# Nanobody edits against a Flexistipes phosphoesterase

The nanobody covered a patch of a Flexistipes phosphoesterase where an acidic helix and the following loop lie beside largely hydrophobic strands. All structures and binding effects described here were predicted by computation, and none was measured.

Target sequence: MRILIISDTHTDSIKKLPKKILAELSKADLVVHAGDYTDFRLYKELEEVAASFAGIKGNMDMQTEFQSVPDKMDFECGNYKIGISHGSGAPHNIISRLMYLHEATDIIIFGHTHSPAHEKVNGKTFINPGSLSQNRWRNDKTYAILEIDNGSYDLQIKNVEE

Starting nanobody: QVQLVETGGGLVQAGGSLRLSCVASGGDTNFNNEGWFRQAPGKERDFVAGILVRFGITYYQDSVKGRFTISRDNAKNTVYLQMNSLKPEDTAVYYCKAFRSRGSGVGPAYEVWGRGTLVTVSS

This is the structural model for those sequences.
């Protein structure tokens, strides 16, 4: 199973996403968005074009329509328990907050920091795809491809310009 | 043309349970997403629970977490809402919704709503 993971897009249209992302959308079995779209029009467009879409909201997703969007999801895939949440709040204790939110998981997917990450902490794997928007912290736009088979996974964090 | 029909509503005392069913028929029933919404008198329609059909991913509004369970029987094209520990605040018309994306097939994305089933929770 091929999962496209994106986050912190900060745009109102799928057409404003990098062309590489549009190509990956068509290949993915599941598209995960870890929050901060920040326009609900982008949420709906992703839901419409993806083969399957798991979108959660972030701290900047304030439009009324986001009331119907969950702030976390937990699910199983290929013998892995996967949790998704944005990681809103102060960055300094984000890993601890994510562990508390997703106690019974193997893999935690988050966003918020705009920093790509693939780390193992206390037996849990943490994945941040980075951001598809430019901000004062980073100039690179990144996403992740998670491929899951029974009992194994492969993660690639990619720059849209490569 | 796809149709959704909700059943299982009714009157129940607080603390009781109900199970709602939503049967899909007619047309293409290969939905990506199904869910339950509710509308209390004088209020807007609110999200209750959803399921991503292919992967069985479930998600809930905070006010129903731990009390309500969404599930699906793929063979019957039926989605369920098991409602436990019901409160008077849960009184509403409950609607089933189904959604199909362009990415899962040929043609435009669409959504369809059921007609609703009334749930009344008495104190």
């Amino acid at each position: 199973m091929r999962i496209l993971i994106i986050s912190d897009t900060h745009t109102d249209s799928i057409k404003k996403l990098p062309k590489k992302i549009l190509a990956e959308l068509s290949k993915a079995d599941l598209v995960v968005h870890a929050g901060d779209y920040t326009d609900f029009r982008l949420y709906k467009e992703l839901e419409e074009v993806a083969a399957s879409f798991a979108g959660i909201k972030g701290n900047m997703d304030m439009q009324t329509e986001f009331q119907s969007v969950p702030d976390k999801m937990d699910f199983e895939c290929g013998n892995y328990k996967i949790g998704i949440s944005h990681g809103s709040g102060a960055p300094h204790n984000i890993i601890s907050r994510l562990m508390y939110l997703h106690e019974a998981t193997d893999i935690i997917i988050f966003g918020h920091t705009h920093s790509p990450a693939h780390e193992k902490v206390n037996g849990k794997t943490f994945i941040n795809p980075g951001s598809l928007s430019q901000n004062r912290w980073r100039n690179d736009k990144t996403y992740a491809i998670l491929e899951i088979d029974n009992g194994s996974y492969d993660l690639q964090i990619k720059n849209v310009e490569e | 043309q796809v149709q959704l029909v909700e059943t299982g509503g009714g009157l129940v005392q607080a603390g009781g349970s109900l199970r709602l069913s939503c049967v899909a028929s007619g047309g293409d029933t290969n939905f990506n997403n199904e869910g339950w919404f509710r509308q209390a008198p004088g209020k807007e329609r609110d999200f209750v629970a959803g399921i991503l059909v292919r992967f069985g991913i479930t998600y809930y509004q905070d006010s129903v977490k731990g009390r309500f369970t969404i599930s699906r029987d793929n063979a019957k094209n039926t989605v369920y809402l098991q409602m436990n520990s019901l409160k008077p605040e849960d009184t509403a018309v409950y609607y089933c919704k189904a959604f199909r994306s362009r990415g899962s097939g040929v043609g435009p994305a669409y959504e369809v709503w059921g007609r609703g089933t009334l749930v009344t929770v008495s104190s």

Numbering is sequential along each chain, not by an antibody scheme. Each design was made from, and compared with, the best one so far, called the template. Edits are always in the nanobody.

## 1. Ser104→Val/Glu111→Met

Ser104→Val/Glu111→Met in CDR3 was strongly disfavored by the calculation. Ser104 had only grazed target Ala51, and Glu111 target Lys44. The variant could not be placed reliably, and neither polar-to-hydrophobic edit could be blamed individually.

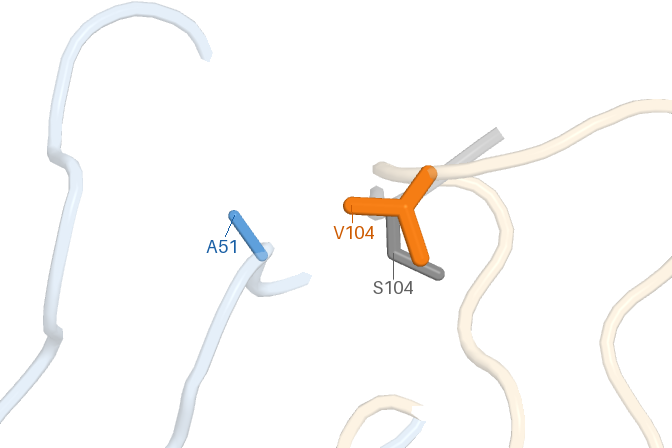
Ser104→Val near target Ala51, with the old side chain gray, the new one orange and target residues blue. In every panel, a dashed line is a polar contact in that particular model; the discussion ignores those that don't recur across predictions.

## 2. Arg102→Asn

With Arg102→Asn in CDR3, predicted binding was essentially unchanged. The salt bridge to target Glu48 disappeared, but the backbone hydrogen bond to that residue survived, suggesting that the charge was dispensable. The template kept arginine.

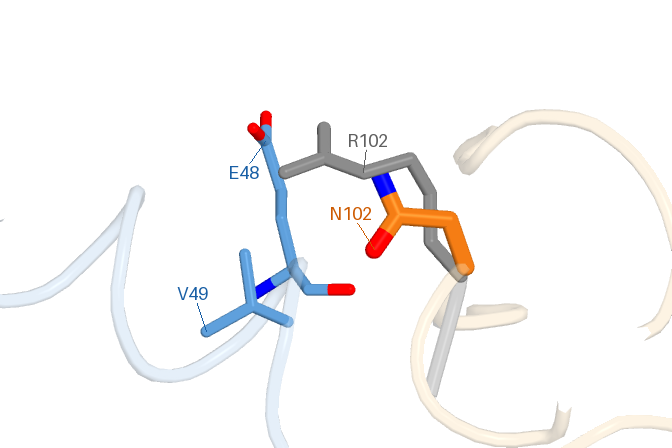
Arg102→Asn beside target Glu48 and Val49.

## 3. Tyr59→Asn

Tyr59→Asn in CDR2 was predicted to diminish binding sharply. Tyrosine had rested against target Pro70 and Met73, which a small amide would probably cover poorly. No dependable pose emerged.

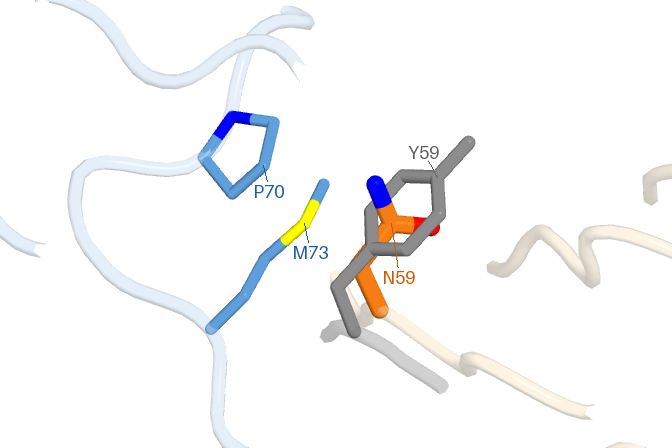
Tyr59→Asn with target Pro70 and Met73.

## 4. Ser101→Met

Ser101→Met in CDR3 underperformed badly in silico. Serine had lain against target Glu48 and hydrogen-bonded to the backbone of target Ala50. Methionine is bulkier and lacks the hydroxyl, and either difference might explain why its binding mode was uncertain.

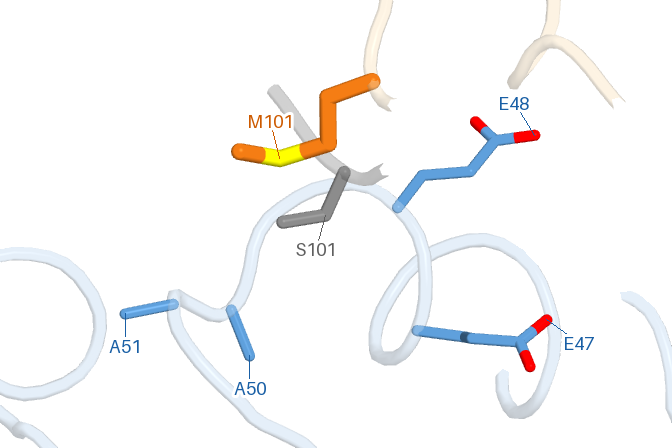
Ser101→Met, laid onto the earlier design's pose, with target Glu47, Glu48, Ala50 and Ala51.

## 5. Tyr59→Asp/Gly103→Phe

Tyr59→Asp/Gly103→Phe was far inferior by the score and gave no reliable complex. Aspartate replaced the ring on target Pro70 and Met73 with a charge. Phenylalanine added bulk where CDR3 Gly103 had made a backbone hydrogen bond with target Val49. Either could have been responsible.

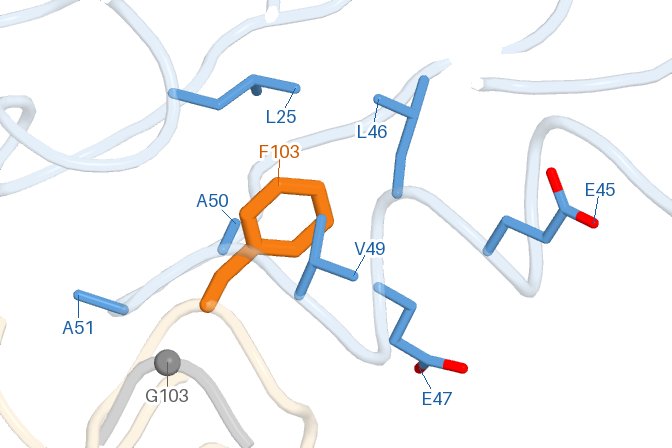
Gly103→Phe, laid onto the earlier design's pose, near target residues including Glu47, Val49 and Ala50.

## 6. Tyr59→Phe

Predicted binding was reduced by Tyr59→Phe. The ring that had met target Pro70 and Met73 remained, yet the pose became uncertain. The hydroxyl apparently mattered, although the template's contacts showed no partner for it.

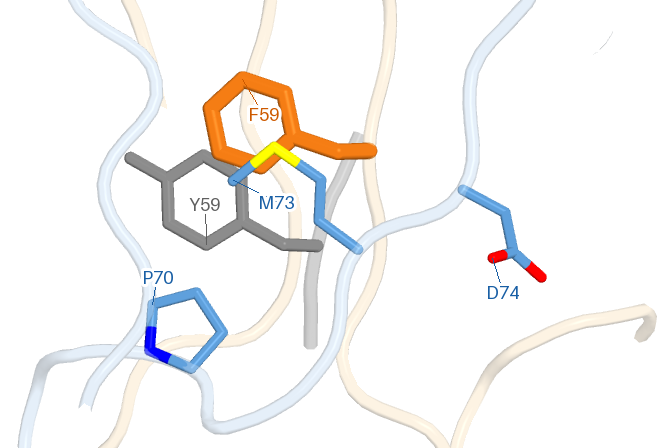
Tyr59→Phe with target Pro70, Met73 and Asp74.

## 7. Leu52→Val

Leu52→Val in CDR2 was predicted to boost binding greatly. Leucine had pressed against target Ala54, whereas valine only brushed target Ser52 and Phe53. The contacts did not explain the gain, though a shorter side chain may have let the loop settle against the strand. This design became the template.

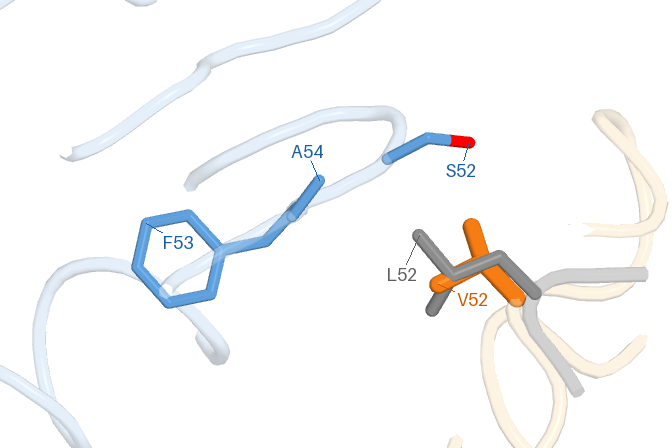
Leu52→Val facing target Ser52, Phe53 and Ala54.

## 8. Ala109→Gly

The calculation disfavored Ala109→Gly in CDR3. The alanine methyl had leaned on target Glu48, and glycine made no lasting contact. Lost packing and a more flexible loop were both plausible causes.

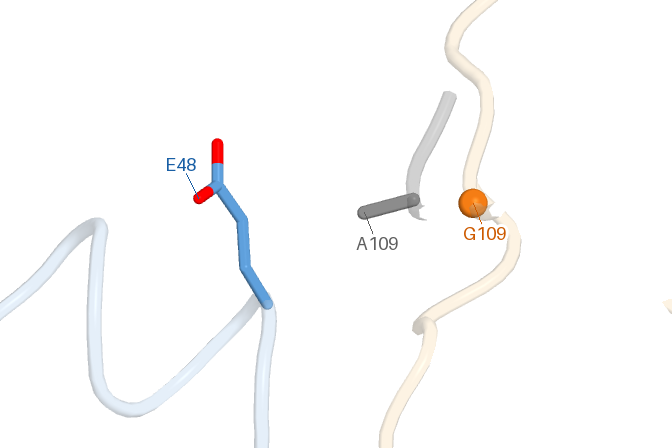
Ala109→Gly near target Glu48.

## 9. Arg102→His

Arg102→His underperformed the template in silico. Histidine preserved the backbone hydrogen bond with target Glu48 and added packing against it, so the contacts left the decline unexplained. Lost charge alone seemed an unlikely cause, since asparagine had been tolerated.

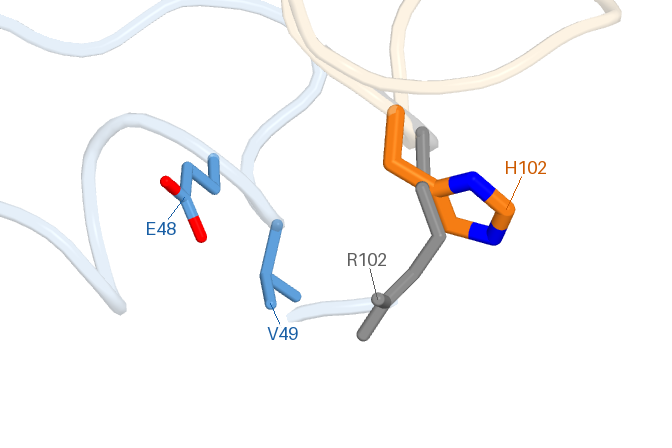
Arg102→His beside target Glu48 and Val49.

## 10. Phe99→His

With Phe99→His in CDR3, predicted binding fell steeply. Phenylalanine had covered target Glu47 and Glu48, while histidine reached only Glu47. Elsewhere, binder Ile57 left target Met73, and binder Lys65 approached the like-charged target Lys72. A polar ring may have suited the glutamates' aliphatic stems less well.

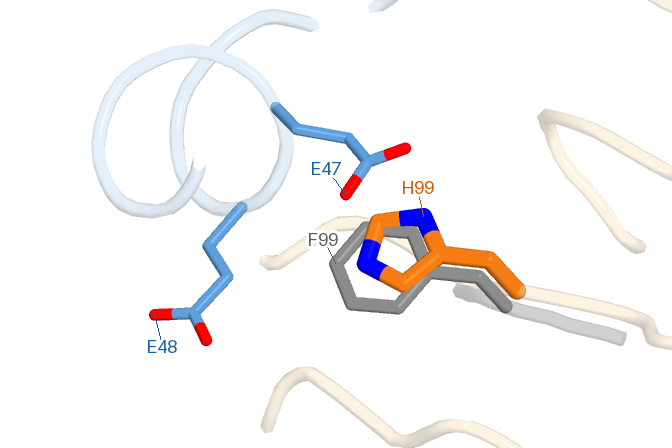
Phe99→His against target Glu47 and Glu48.

## 11. Asn33→Gln

Asn33→Gln in CDR1 was favored by the calculation. Both amides touched target Glu47 only lightly, so no new contact accounted for the gain, although glutamine offered a longer reach. The edit joined Val52 in the template.

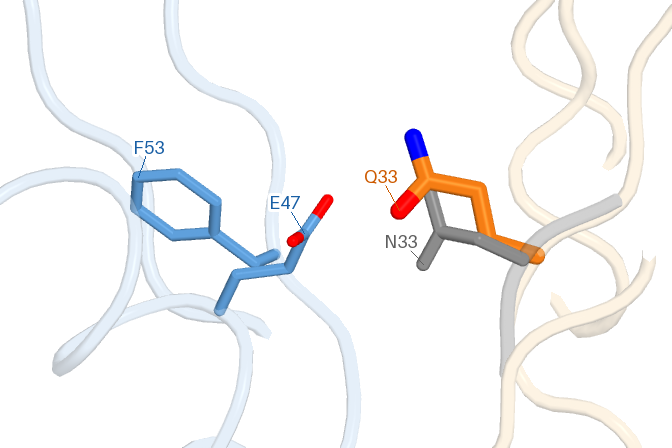
Asn33→Gln near target Glu47 and Phe53.

## 12. Asn32→Val/Arg54→Met

Asn32→Val/Arg54→Met was predicted to diminish binding severely. In CDR1, the hydrogen bond from Asn32 to the backbone of target Ala51 gave way to a faint touch. In CDR2, Arg54's packing and salt bridge with target Asp29 were lost, and methionine merely grazed target Ser52. Binder Lys97 moved away from the like-charged target Lys44, but this evidently did not offset the combined losses.

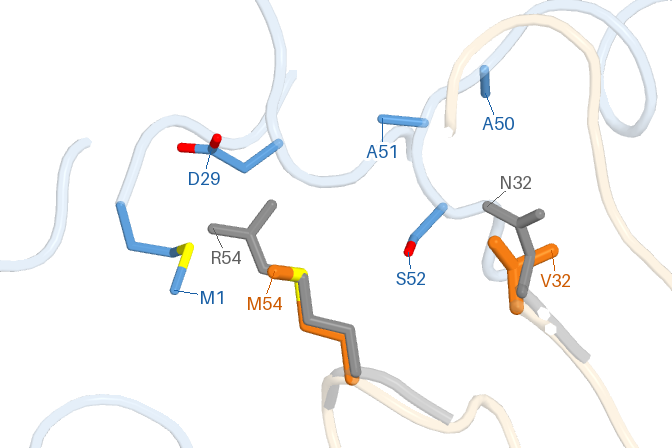
Asn32→Val/Arg54→Met with target residues including Asp29, Ala51 and Ser52.

## 13. Asn32→Gly/Phe55→Met

By the score, Asn32→Gly/Phe55→Met was much inferior. Glycine forfeited the hydrogen bond to target Ala51. CDR2 Phe55 had spanned target Met1, Asp29, Leu30 and Ser52, but methionine retained only Met1 and Leu30. Binder Ile57 also left target Met73, and binder Lys65 neared target Lys72.

A new hydrogen bond from binder Gln33 to the backbone of target Phe53 and a salt bridge from binder Glu111 to target Lys44 apparently could not compensate. The two edits' effects could not be separated.

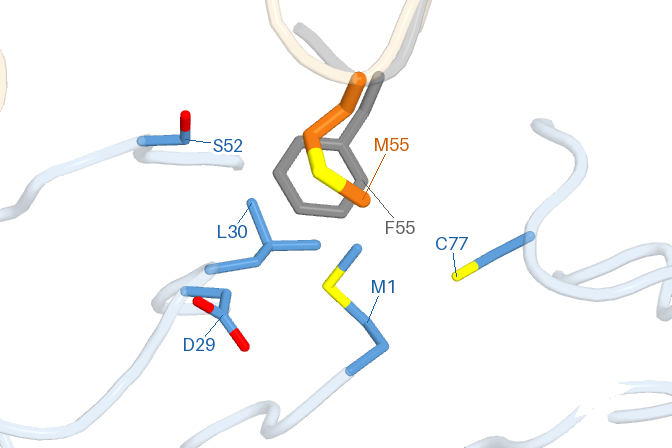
Phe55→Met among target Met1, Asp29, Leu30, Ser52 and Cys77.

## 14. Tyr59→Ile

Tyr59→Ile was heavily disfavored by the calculation. Isoleucine held target Met73 but lost Pro70, while binder Phe55 left target Leu30 and binder Ile57 left target Met73. Salt bridges formed from binder Asp62 and Lys65 to target Lys72 and Asp74, respectively, and binder Gln33 bonded to the backbone of target Phe53. The nanobody seemed to have shifted, trading hydrophobic packing for less valuable polar contacts.

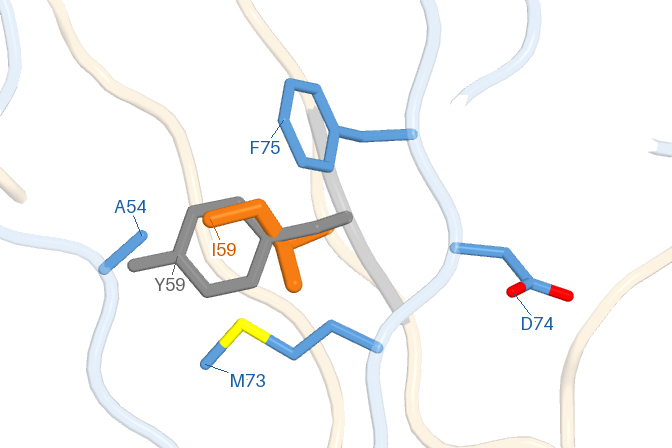
Tyr59→Ile, with the old binder laid onto the new pose, near target Ala54, Met73, Asp74 and Phe75.

## 15. Tyr59→Trp/Phe99→Leu

Predicted binding was improved by Tyr59→Trp/Phe99→Leu. Tryptophan kept the packing on target Pro70 and Met73 and added a hydrogen bond to the backbone of target Ser68. Leucine, like histidine earlier, met target Glu47 but not Glu48, hinting that hydrophobicity mattered more here than reach.

Binder Gln33 gained a hydrogen bond to target Glu47, and binder Glu111 formed a salt bridge with target Lys44 while nearing the like-charged Glu47. Binder Asp62 moved clear of target Asp71, and binder Arg102 lost its salt bridge to target Glu48. Neither edit could be credited alone, and both entered the template.

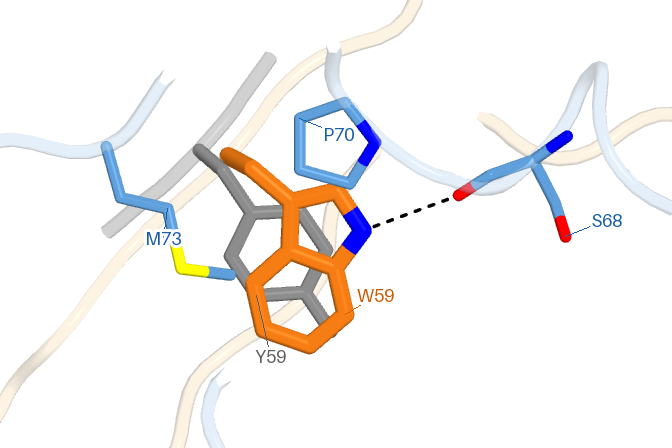
Tyr59→Trp with target Ser68, Pro70 and Met73.

## 16. Ser104→Arg

Ser104→Arg left predicted binding about the same. Arginine packed against target Ala51, which serine had only skimmed, but the added contact brought no evident benefit. The template kept serine.

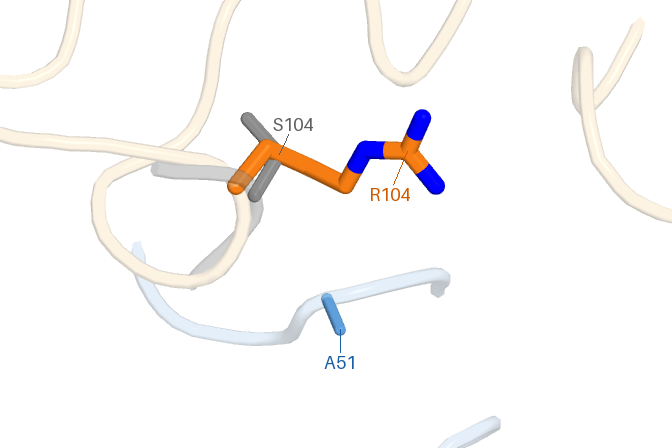
Ser104→Arg beside target Ala51.

## The resulting design

Design 15, carrying Asn33→Gln/Leu52→Val/Tyr59→Trp/Phe99→Leu, was the best overall. It far outperformed the starting nanobody in silico, and its interface was predicted with confidence.

Final nanobody: QVQLVETGGGLVQAGGSLRLSCVASGGDTNFNQEGWFRQAPGKERDFVAGIVVRFGITWYQDSVKGRFTISRDNAKNTVYLQMNSLKPEDTAVYYCKALRSRGSGVGPAYEVWGRGTLVTVSS

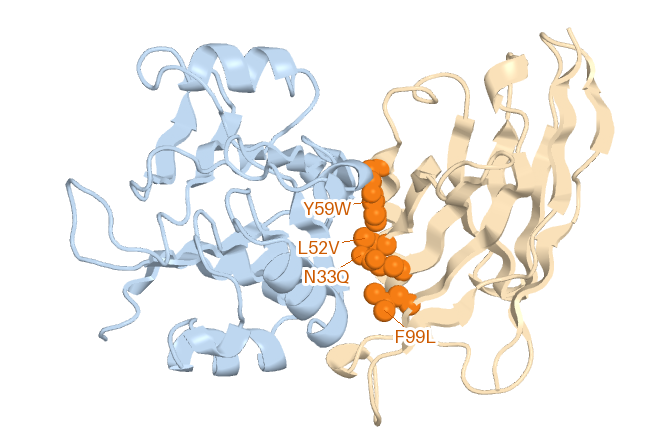
The final complex, with the target pale blue, the binder pale orange and the side chains that differ from the start as orange spheres.

## What the predictions favored

Along the target's strands, the predictions favored hydrophobic cover from CDR2: Phe55 over target Met1 and Leu30, and Ile57 over target Met73 and Phe75. Binder position 59 appeared to need a large aromatic with a hydrogen-bond donor, tyrosine or tryptophan, against target Pro70 and Met73. At binder position 52, valine was strongly preferred to leucine.

At the acidic helix and adjoining loop, the favored design used small Ser101, Gly103 and Ala109, hydrophobic Leu99 and the longer amide of Gln33. Binder residues 101–103 and Asn32 hydrogen-bonded to the backbone of target residues 48–51, while binder Arg54 and Glu111 paired with target Asp29 and Lys44. Asn32, Arg54, Phe55, Gly103 and Glu111 were changed only in paired edits, so their individual importance remained uncertain.

The predictions argued against methionine at binder position 101, histidine at 99 or 102, glycine at 109, and replacing the ring at 59 with a smaller side chain. Extra salt bridges did not appear to make up for lost hydrophobic packing.